Engineer: The target is a methylated-DNA-protein-cysteine methyltransferase-related protein from an unclassified Marinomonas, possibly just one domain: MSNQAMEQFKLVLFTQLHHIPKGELITYGGLAKRSGQANYARQVGRILKMLPKDTELPWFRVVKSNYEIAFEQDSDAYIRQKTLLEAEGWLIKGQKIKKA

The starting design is a 79-residue minibinder: SEFRREVRAFLRRNMRHMSEESRRDVERALRDPEARRRLDEIVAFYYRAYTEGGILFSVLVSALKYEAFMLSLEIEARQ

Folding the sequences together gives this model.
């Protein structure tokens, strides 16, 4: 993918991510599809992992296709995602995300 | 050029919407000649997307923070 095409993909991705509402989840694959590149689920994961900590984009609403947190439980990313999801009313047990 | 000055001014105006950490990422990229050139190109893309394409301000700021962070990491990796 060219640099210009990758920049355009990221722009569409961030726009789609911005619009995921509070209390809803999307999978990495679902977000990739909505962003125009259905086969880019892993690329979406890499981009979201690198969002800076002060981001206002709701990266934490993006989950694995089995509706689990993708990060290891001892990682900062896991702790941050769990905290943010709990604040939106989700119940987190290990990797699993359940409606409370 | 006048366009390059406009693009740089646009970046600096939007830095006030960033945390101290994100602002430091931008300043680090601006101090490194290679990263600075790339940042100018990236910001020009988002400047046009915002001013001509009408993308959301929150998307713009989030994208700029992301790009500055990535450049900052690349500089650190070279040292």

How does it sit?

Analyst: The binder's fourth helix lies across target Phe14, His18, Ile47 and Met50, and its third reaches target Glu7 and Leu11. Binder Ser19, Ser22 and Lys65 gather around Asp54 in a target loop. All structures and binding effects here are predictions and may be mistaken.

Engineer: Take Met18Phe/Tyr46Phe/Ala49Glu/Glu67Gln in the binder. Met18 grazes target Asp54, Tyr46 and Ala49 graze target Leu11, and Glu67 forms a salt bridge with target Lys10 while sitting near the like-charged Glu7.

Analyst: The modelled interaction gets much weaker. Phe46 and Glu49 pack against target Leu11, and Gln67 trades the salt bridge for a hydrogen bond to Glu7. Losing that pairing, or putting a charge beside a leucine, may be costly.

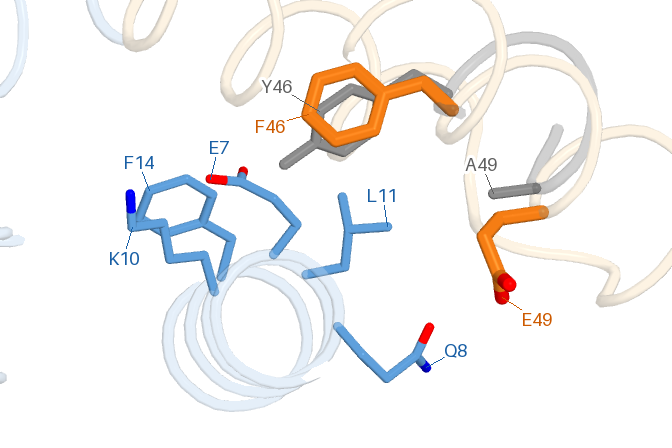
Tyr46Phe and Ala49Glu near target Lys10, Leu11 and Phe14, with old side chains gray, new ones orange and target residues blue. Here and below, any dashes link polar atoms that lie close in one sampled model; the text goes by what most predictions agree on, which may be fewer bonds.

Engineer: Back on the starting design, what about Tyr46Leu/Ser62Asp/Tyr66Asp/Met70Leu? Tyr46 brushes target Leu11, Ser62 meets Leu57, Met70 meets Met50, and Tyr66 lies against Phe14, Ile47, Met50 and Leu51.

Analyst: This is predicted to weaken binding severely, and no reliable placement emerges. Asp66 is a likely suspect, since burying a carboxylate among hydrophobic side chains costs it its water.

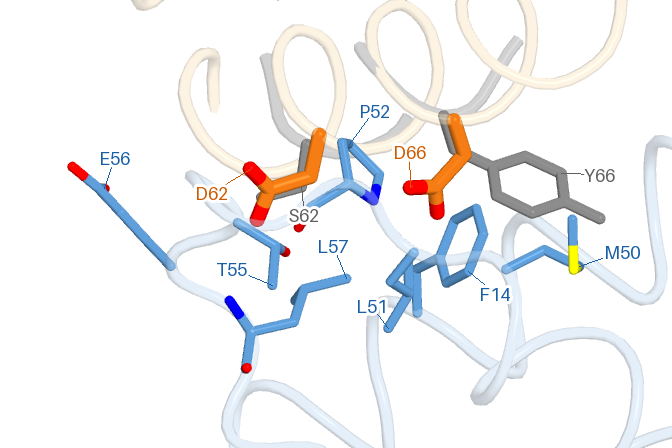
Tyr66Asp and Ser62Asp, overlaid on the earlier pose, near target Phe14, Met50 and Leu57.

Engineer: And Phe45Ile/Ala63Phe? Phe45 rests on target Glu7 and Leu11, and Ala63 on Phe14.

Analyst: The pair is computed to be highly unfavorable. Ile45 holds no lasting contact. Phe63 reaches target Lys10 as well as Phe14, but binder Ser58 loses its hydrogen bond to target His18. The added bulk may prop the helix away.

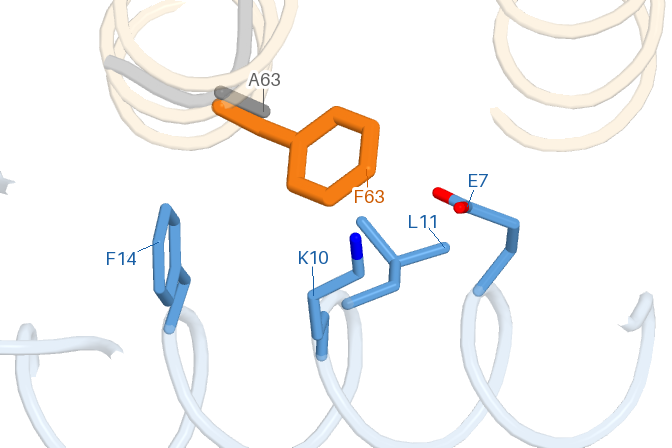
Ala63Phe beside target Lys10, Leu11 and Phe14.

Engineer: Consider Ile55Val/Tyr66Lys. Ile55 touches target Leu11, and Tyr66 occupies the patch around Phe14 and Met50.

Analyst: Predicted binding diminishes sharply, and the complex has no dependable arrangement. Valine is a modest trim, so I suspect the lysine: this patch probably dislikes either charge.

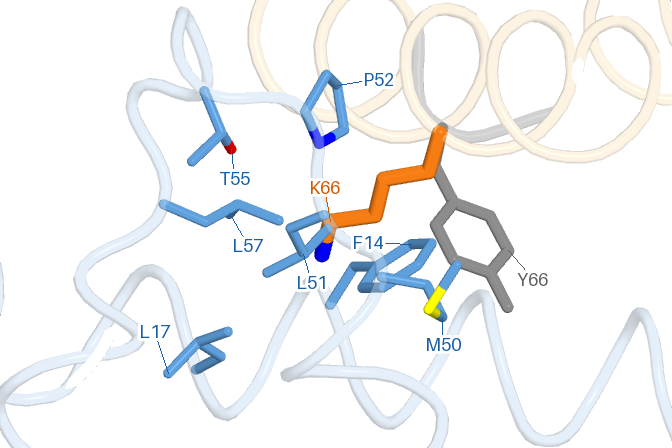
Tyr66Lys, superimposed on the earlier pose, among target Phe14, Met50 and Leu51.

Engineer: How does Phe45Gln/Ala49Leu/Leu56Ile/Lys65Asn fare? Phe45 and, faintly, Ala49 contact target Leu11. Leu56 leans on target His18, and Lys65 binds Asp54 through a salt bridge and a backbone hydrogen bond.

Analyst: It is predicted to weaken binding greatly. All four replacements only skim the target, and binder Ser19 and Ser58 each lose a hydrogen bond. Short, neutral Asn65 cannot supply the salt bridge, which plausibly contributes.

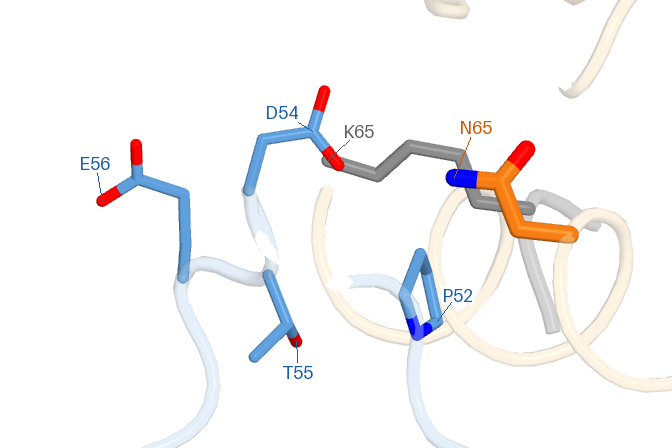
Lys65Asn near target Pro52 and Asp54.

Engineer: What about Glu6Arg/Tyr46Leu? Glu6 has no regular target contact, while Tyr46 grazes target Glu7, Lys10, Leu11 and Phe14.

Analyst: The modelled interaction gets stronger, making this the best design so far. Arg6 stays clear of the target, and Leu46 packs against its Leu11. Binder Tyr66 gains target Lys10, and binder Val59 shifts from His18 to Thr15. The smaller leucine may let the helices settle, though Arg6 could also matter.

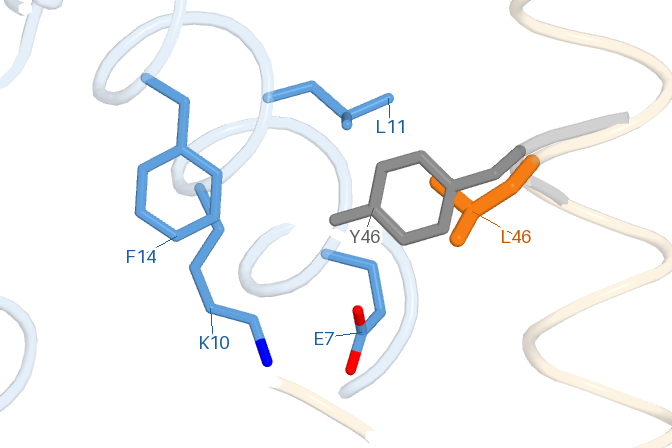
Tyr46Leu beside target Lys10, Leu11 and Phe14.

Engineer: Keeping those, take Leu30Glu/Phe69Arg. Leu30 makes no consistent contact, and Phe69 covers target Met50 and Pro52.

Analyst: These are predicted to boost binding, so both join the best design so far. Glu30 remains off the interface, and Arg69 only brushes target Met50 and Pro52. The contacts don't explain the gain.

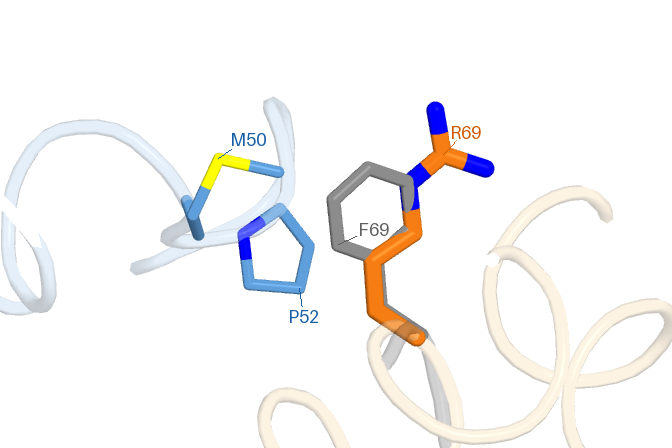
Phe69Arg next to target Met50 and Pro52.

Engineer: Then Ala49Ser/Leu73Ile? Ala49 lightly touches target Leu11, as Leu73 does Met50.

Analyst: The modelled interaction is essentially unchanged, and neither is kept. Ser49 still grazes target Leu11, while Ile73 packs more closely on Met50. Both positions seem peripheral enough to tolerate small changes.

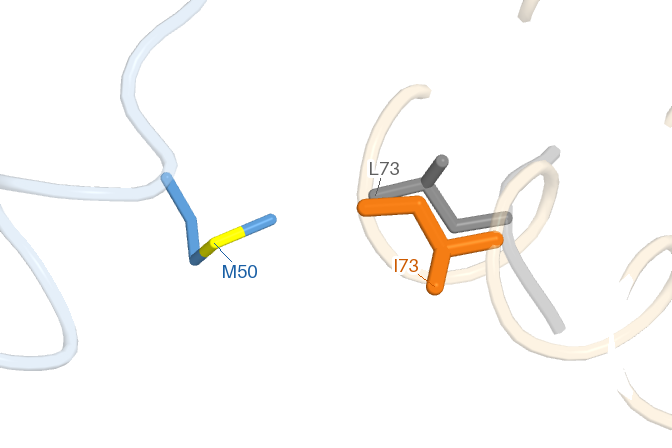
Leu73Ile beside target Met50.

Engineer: What does Ser62Asp/Lys65Arg do? Ser62 sits against target Leu57, and Lys65 holds both the side chain and backbone of Asp54.

Analyst: It is computed to be strongly unfavorable. Asp62 adds a hydrogen bond to target Thr55, and Arg65 keeps the salt bridge and touches Pro52. However, the backbone bond disappears, along with binder Ser19's hold on Asp54. This loop apparently needs the right geometry as well as charge.

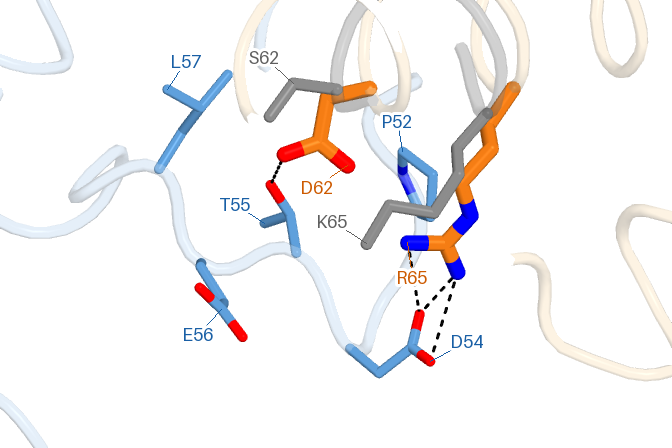
Lys65Arg and Ser62Asp near target Asp54, Thr55 and Leu57.

Engineer: Consider Ser19Asp/Ala63Val. Ser19 hydrogen-bonds to target Asp54, and Ala63 faces Phe14.

Analyst: The modelled interaction gets far weaker. Asp19 puts a like charge beside target Asp54, and the hydrogen bonds from binder positions 19, 22 and 58 vanish. Val63 adds target Leu11, but binder Leu46 loses it. Repulsion and crowding could both be involved.

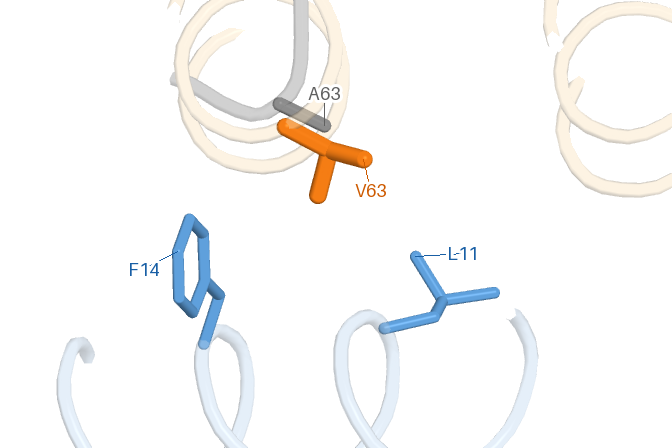
Ala63Val against target Leu11 and Phe14.

Engineer: And Ser19Gln/Leu56Met/Tyr66Leu/Arg69His? Ser19 binds target Asp54, Leu56 meets His18, Tyr66 fills the patch around Phe14, and Arg69 skims Met50 and Pro52.

Analyst: They are predicted to diminish binding drastically, leaving the binder's position uncertain. Leucine is hydrophobic but may not span the patch as a ring does, although the other substitutions could share the blame.

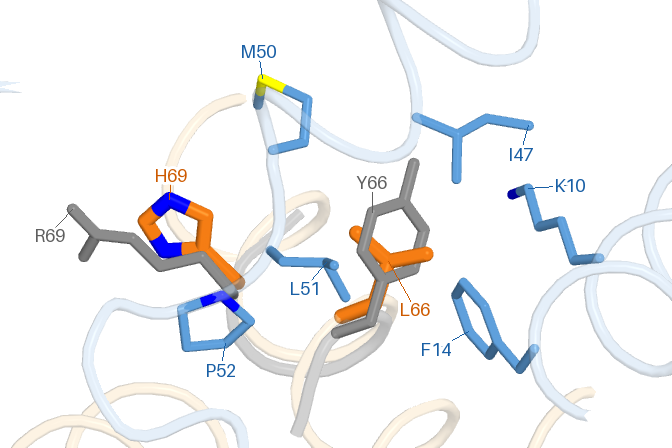
Tyr66Leu and Arg69His near target Phe14, Met50 and Pro52.

Engineer: How about Arg38Asn/Phe45Ala? Arg38 has no persistent contact, and Phe45 lies on target Glu7 and Leu11.

Analyst: Predicted binding weakens. Neither replacement engages the target, so the lost ring is the likelier cause: a methyl group cannot cover the same surface.

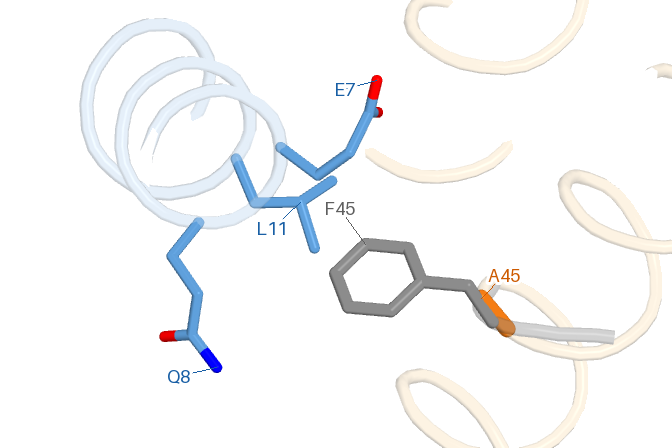
Phe45Ala near target Glu7, Gln8 and Leu11.

Engineer: Take Met18Asn/Arg38Tyr/Ala49Met/Ile55Phe. Met18 grazes target Asp54 and Arg38 stays clear. Ala49 brushes target Leu11, where Ile55 packs.

Analyst: This combination is computed to be very unfavorable. Met49 and Phe55 both press on target Leu11, and Phe55 reaches Val12, while Asn18 and Tyr38 make only glancing contact. Binder Ser58 loses its hydrogen bond, and Lys65 its packing on target Asp54. Extra bulk at one end may disturb the fit elsewhere.

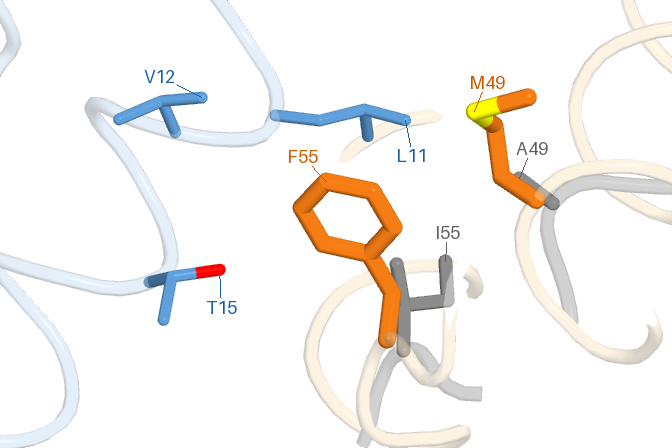
Ile55Phe and Ala49Met beside target Leu11, Val12 and Thr15.

Engineer: What of Ala63Leu/Lys65Tyr? Ala63 touches target Phe14, and Lys65 pairs with Asp54.

Analyst: The modelled interaction gets considerably weaker. Leu63 spreads over target Lys10, Leu11 and Phe14, while Tyr65 leaves Asp54 for Pro52. Binder Ser19 and Ser22 each lose a hydrogen bond. The added packing seems a poor exchange for that polar network.

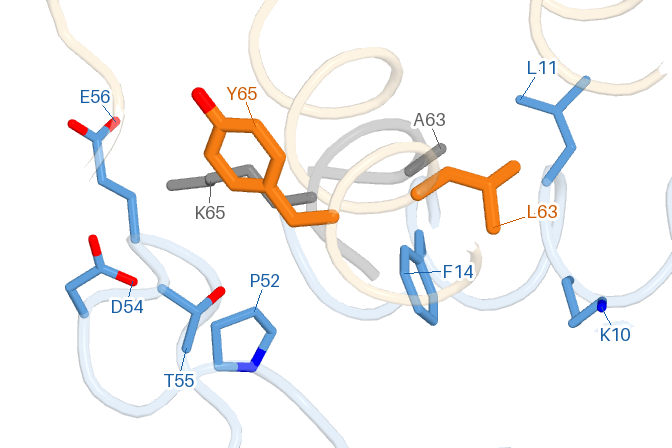
Ala63Leu and Lys65Tyr near target Leu11, Phe14, Pro52 and Asp54.

Engineer: Now Asp25Arg/Leu56Pro/Ser58Ala/Tyr66Phe. Asp25 has no stable contact. Leu56 packs against target His18, Ser58 hydrogen-bonds to it, and Tyr66 contacts Lys10, Phe14, Ile47, Met50 and Leu51.

Analyst: This is predicted to strengthen binding and becomes the best design so far. Phe66 keeps those partners, Pro56 stays on target His18, and Arg25 grazes Pro52. Ala58 gives up its hydrogen bond, but binder Ser62 gains one to target Thr55, and binder Val59 regains His18. Dropping the tyrosine hydroxyl may suit the hydrophobic patch, though no substitution can be credited alone.

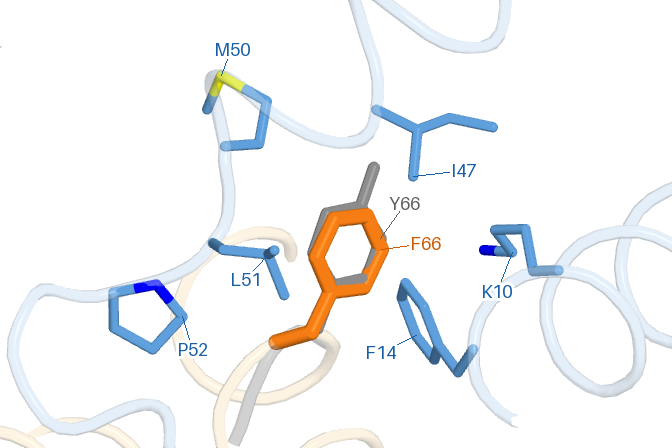
Tyr66Phe among target Phe14, Ile47, Met50 and Leu51.

Engineer: From there, Leu46Phe/Ala49Gly/Glu67Thr/Arg69Gln? Leu46 and Ala49 now just brush target Leu11, and Glu67 pairs with Lys10. In this design, Arg69 hydrogen-bonds to the backbone of target Met50 and Leu51.

Analyst: Predicted binding diminishes markedly. Phe46 packs against target Leu11, but Gly49 loses touch, Thr67 has no salt bridge, and Gln69 keeps only the Met50 hydrogen bond. Those polar losses may matter, and glycine can also destabilize a helix.

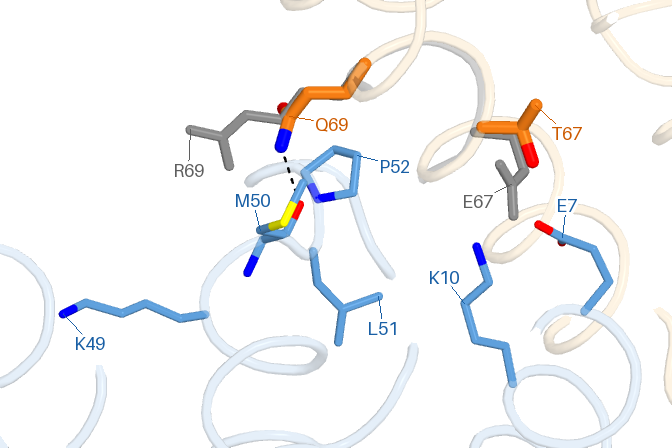
Arg69Gln and Glu67Thr near target Lys10, Met50 and Leu51.

Engineer: What about Ser22Leu/Arg25Met/Phe66Thr/Met70Gln? Ser22 hydrogen-bonds to target Asp54, Arg25 skims Pro52, Phe66 fills the hydrophobic patch, and Met70 rests on Met50.

Analyst: The set is computed to be highly unfavorable. Leu22 and Met25 disengage, and binder Ser19 releases target Asp54. Thr66 retains only target Phe14 and Met50, while Gln70 turns to hydrogen-bond with Lys10. The binder probably suffers at both the loop and the patch.

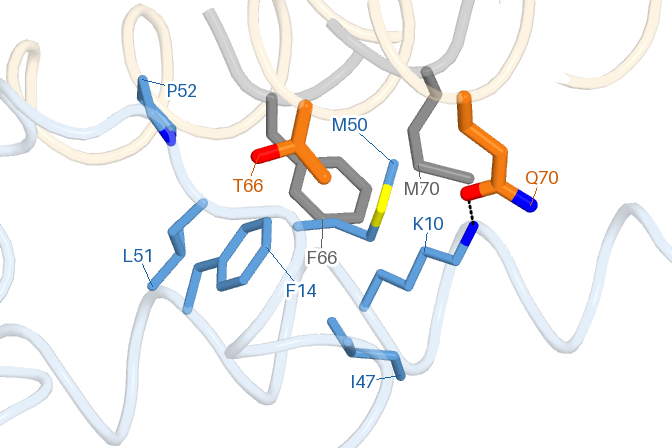
Phe66Thr and Met70Gln near target Lys10, Phe14 and Met50.

Engineer: And Ser22Ile/Phe45Val/Glu67Tyr/Arg69Phe? Ser22 binds target Asp54, Phe45 covers Glu7 and Leu11, Glu67 pairs with Lys10, and Arg69 holds the Met50 and Leu51 backbone.

Analyst: The modelled interaction gets much weaker. Ile22 and binder Ser19 lose target Asp54, and Val45 makes only slight contact. Tyr67 hydrogen-bonds to target Glu7 in place of the salt bridge, and Phe69 merely packs on Met50. As with Leu22, a hydrophobic replacement for the serine may unsettle the Asp54 network.

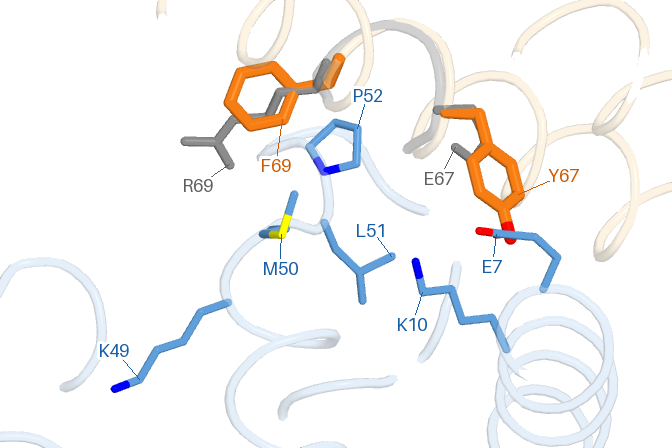
Arg69Phe and Glu67Tyr near target Glu7, Lys10 and Met50.

Engineer: Which design comes out best overall?

Analyst: The one carrying Glu6Arg/Asp25Arg/Leu30Glu/Tyr46Leu/Leu56Pro/Ser58Ala/Tyr66Phe/Phe69Arg. It is predicted to bind far more strongly than the starting design, with a confidently modelled interface.

Its sequence is: SEFRRRVRAFLRRNMRHMSEESRRRVERAERDPEARRRLDEIVAFLYRAYTEGGIPFAVLVSALKFEARMLSLEIEARQ

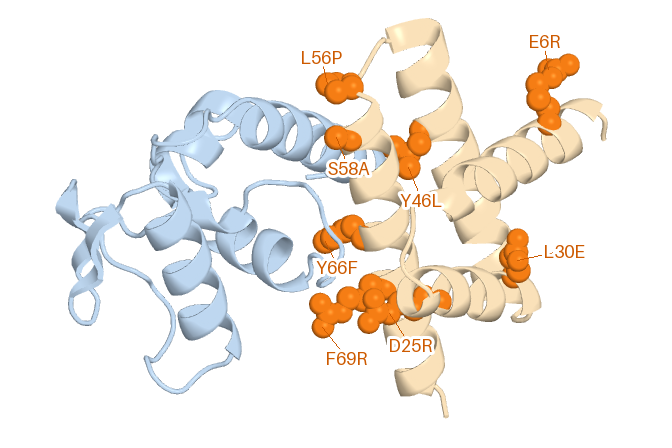
The final complex, with the target pale blue, the binder pale orange and side chains differing from the start as orange spheres.

Engineer: So what does this target want from a binder?

Analyst: The predictions favor an aromatic ring at binder position 66, filling the patch of target Phe14, Ile47, Met50 and Leu51, with Met70 alongside. They favor Phe45 and Ile55 against target Leu11, a small Ala63 facing Phe14, and Pro56 and Val59 near His18. For polar contacts, they favor binder Ser19, Ser22 and Lys65 around target Asp54, Ser62 at Thr55, Glu67 opposite Lys10, and Arg69 at the Met50 and Leu51 backbone.

They argue against charged or nonaromatic side chains at binder position 66, losing the ring at 45, bulk at 63, and replacing the serines or lysine around target Asp54, or adding acids near it. Because the substitutions come in groups, these preferences are inferences, and an extra contact alone is no sign of stronger predicted binding.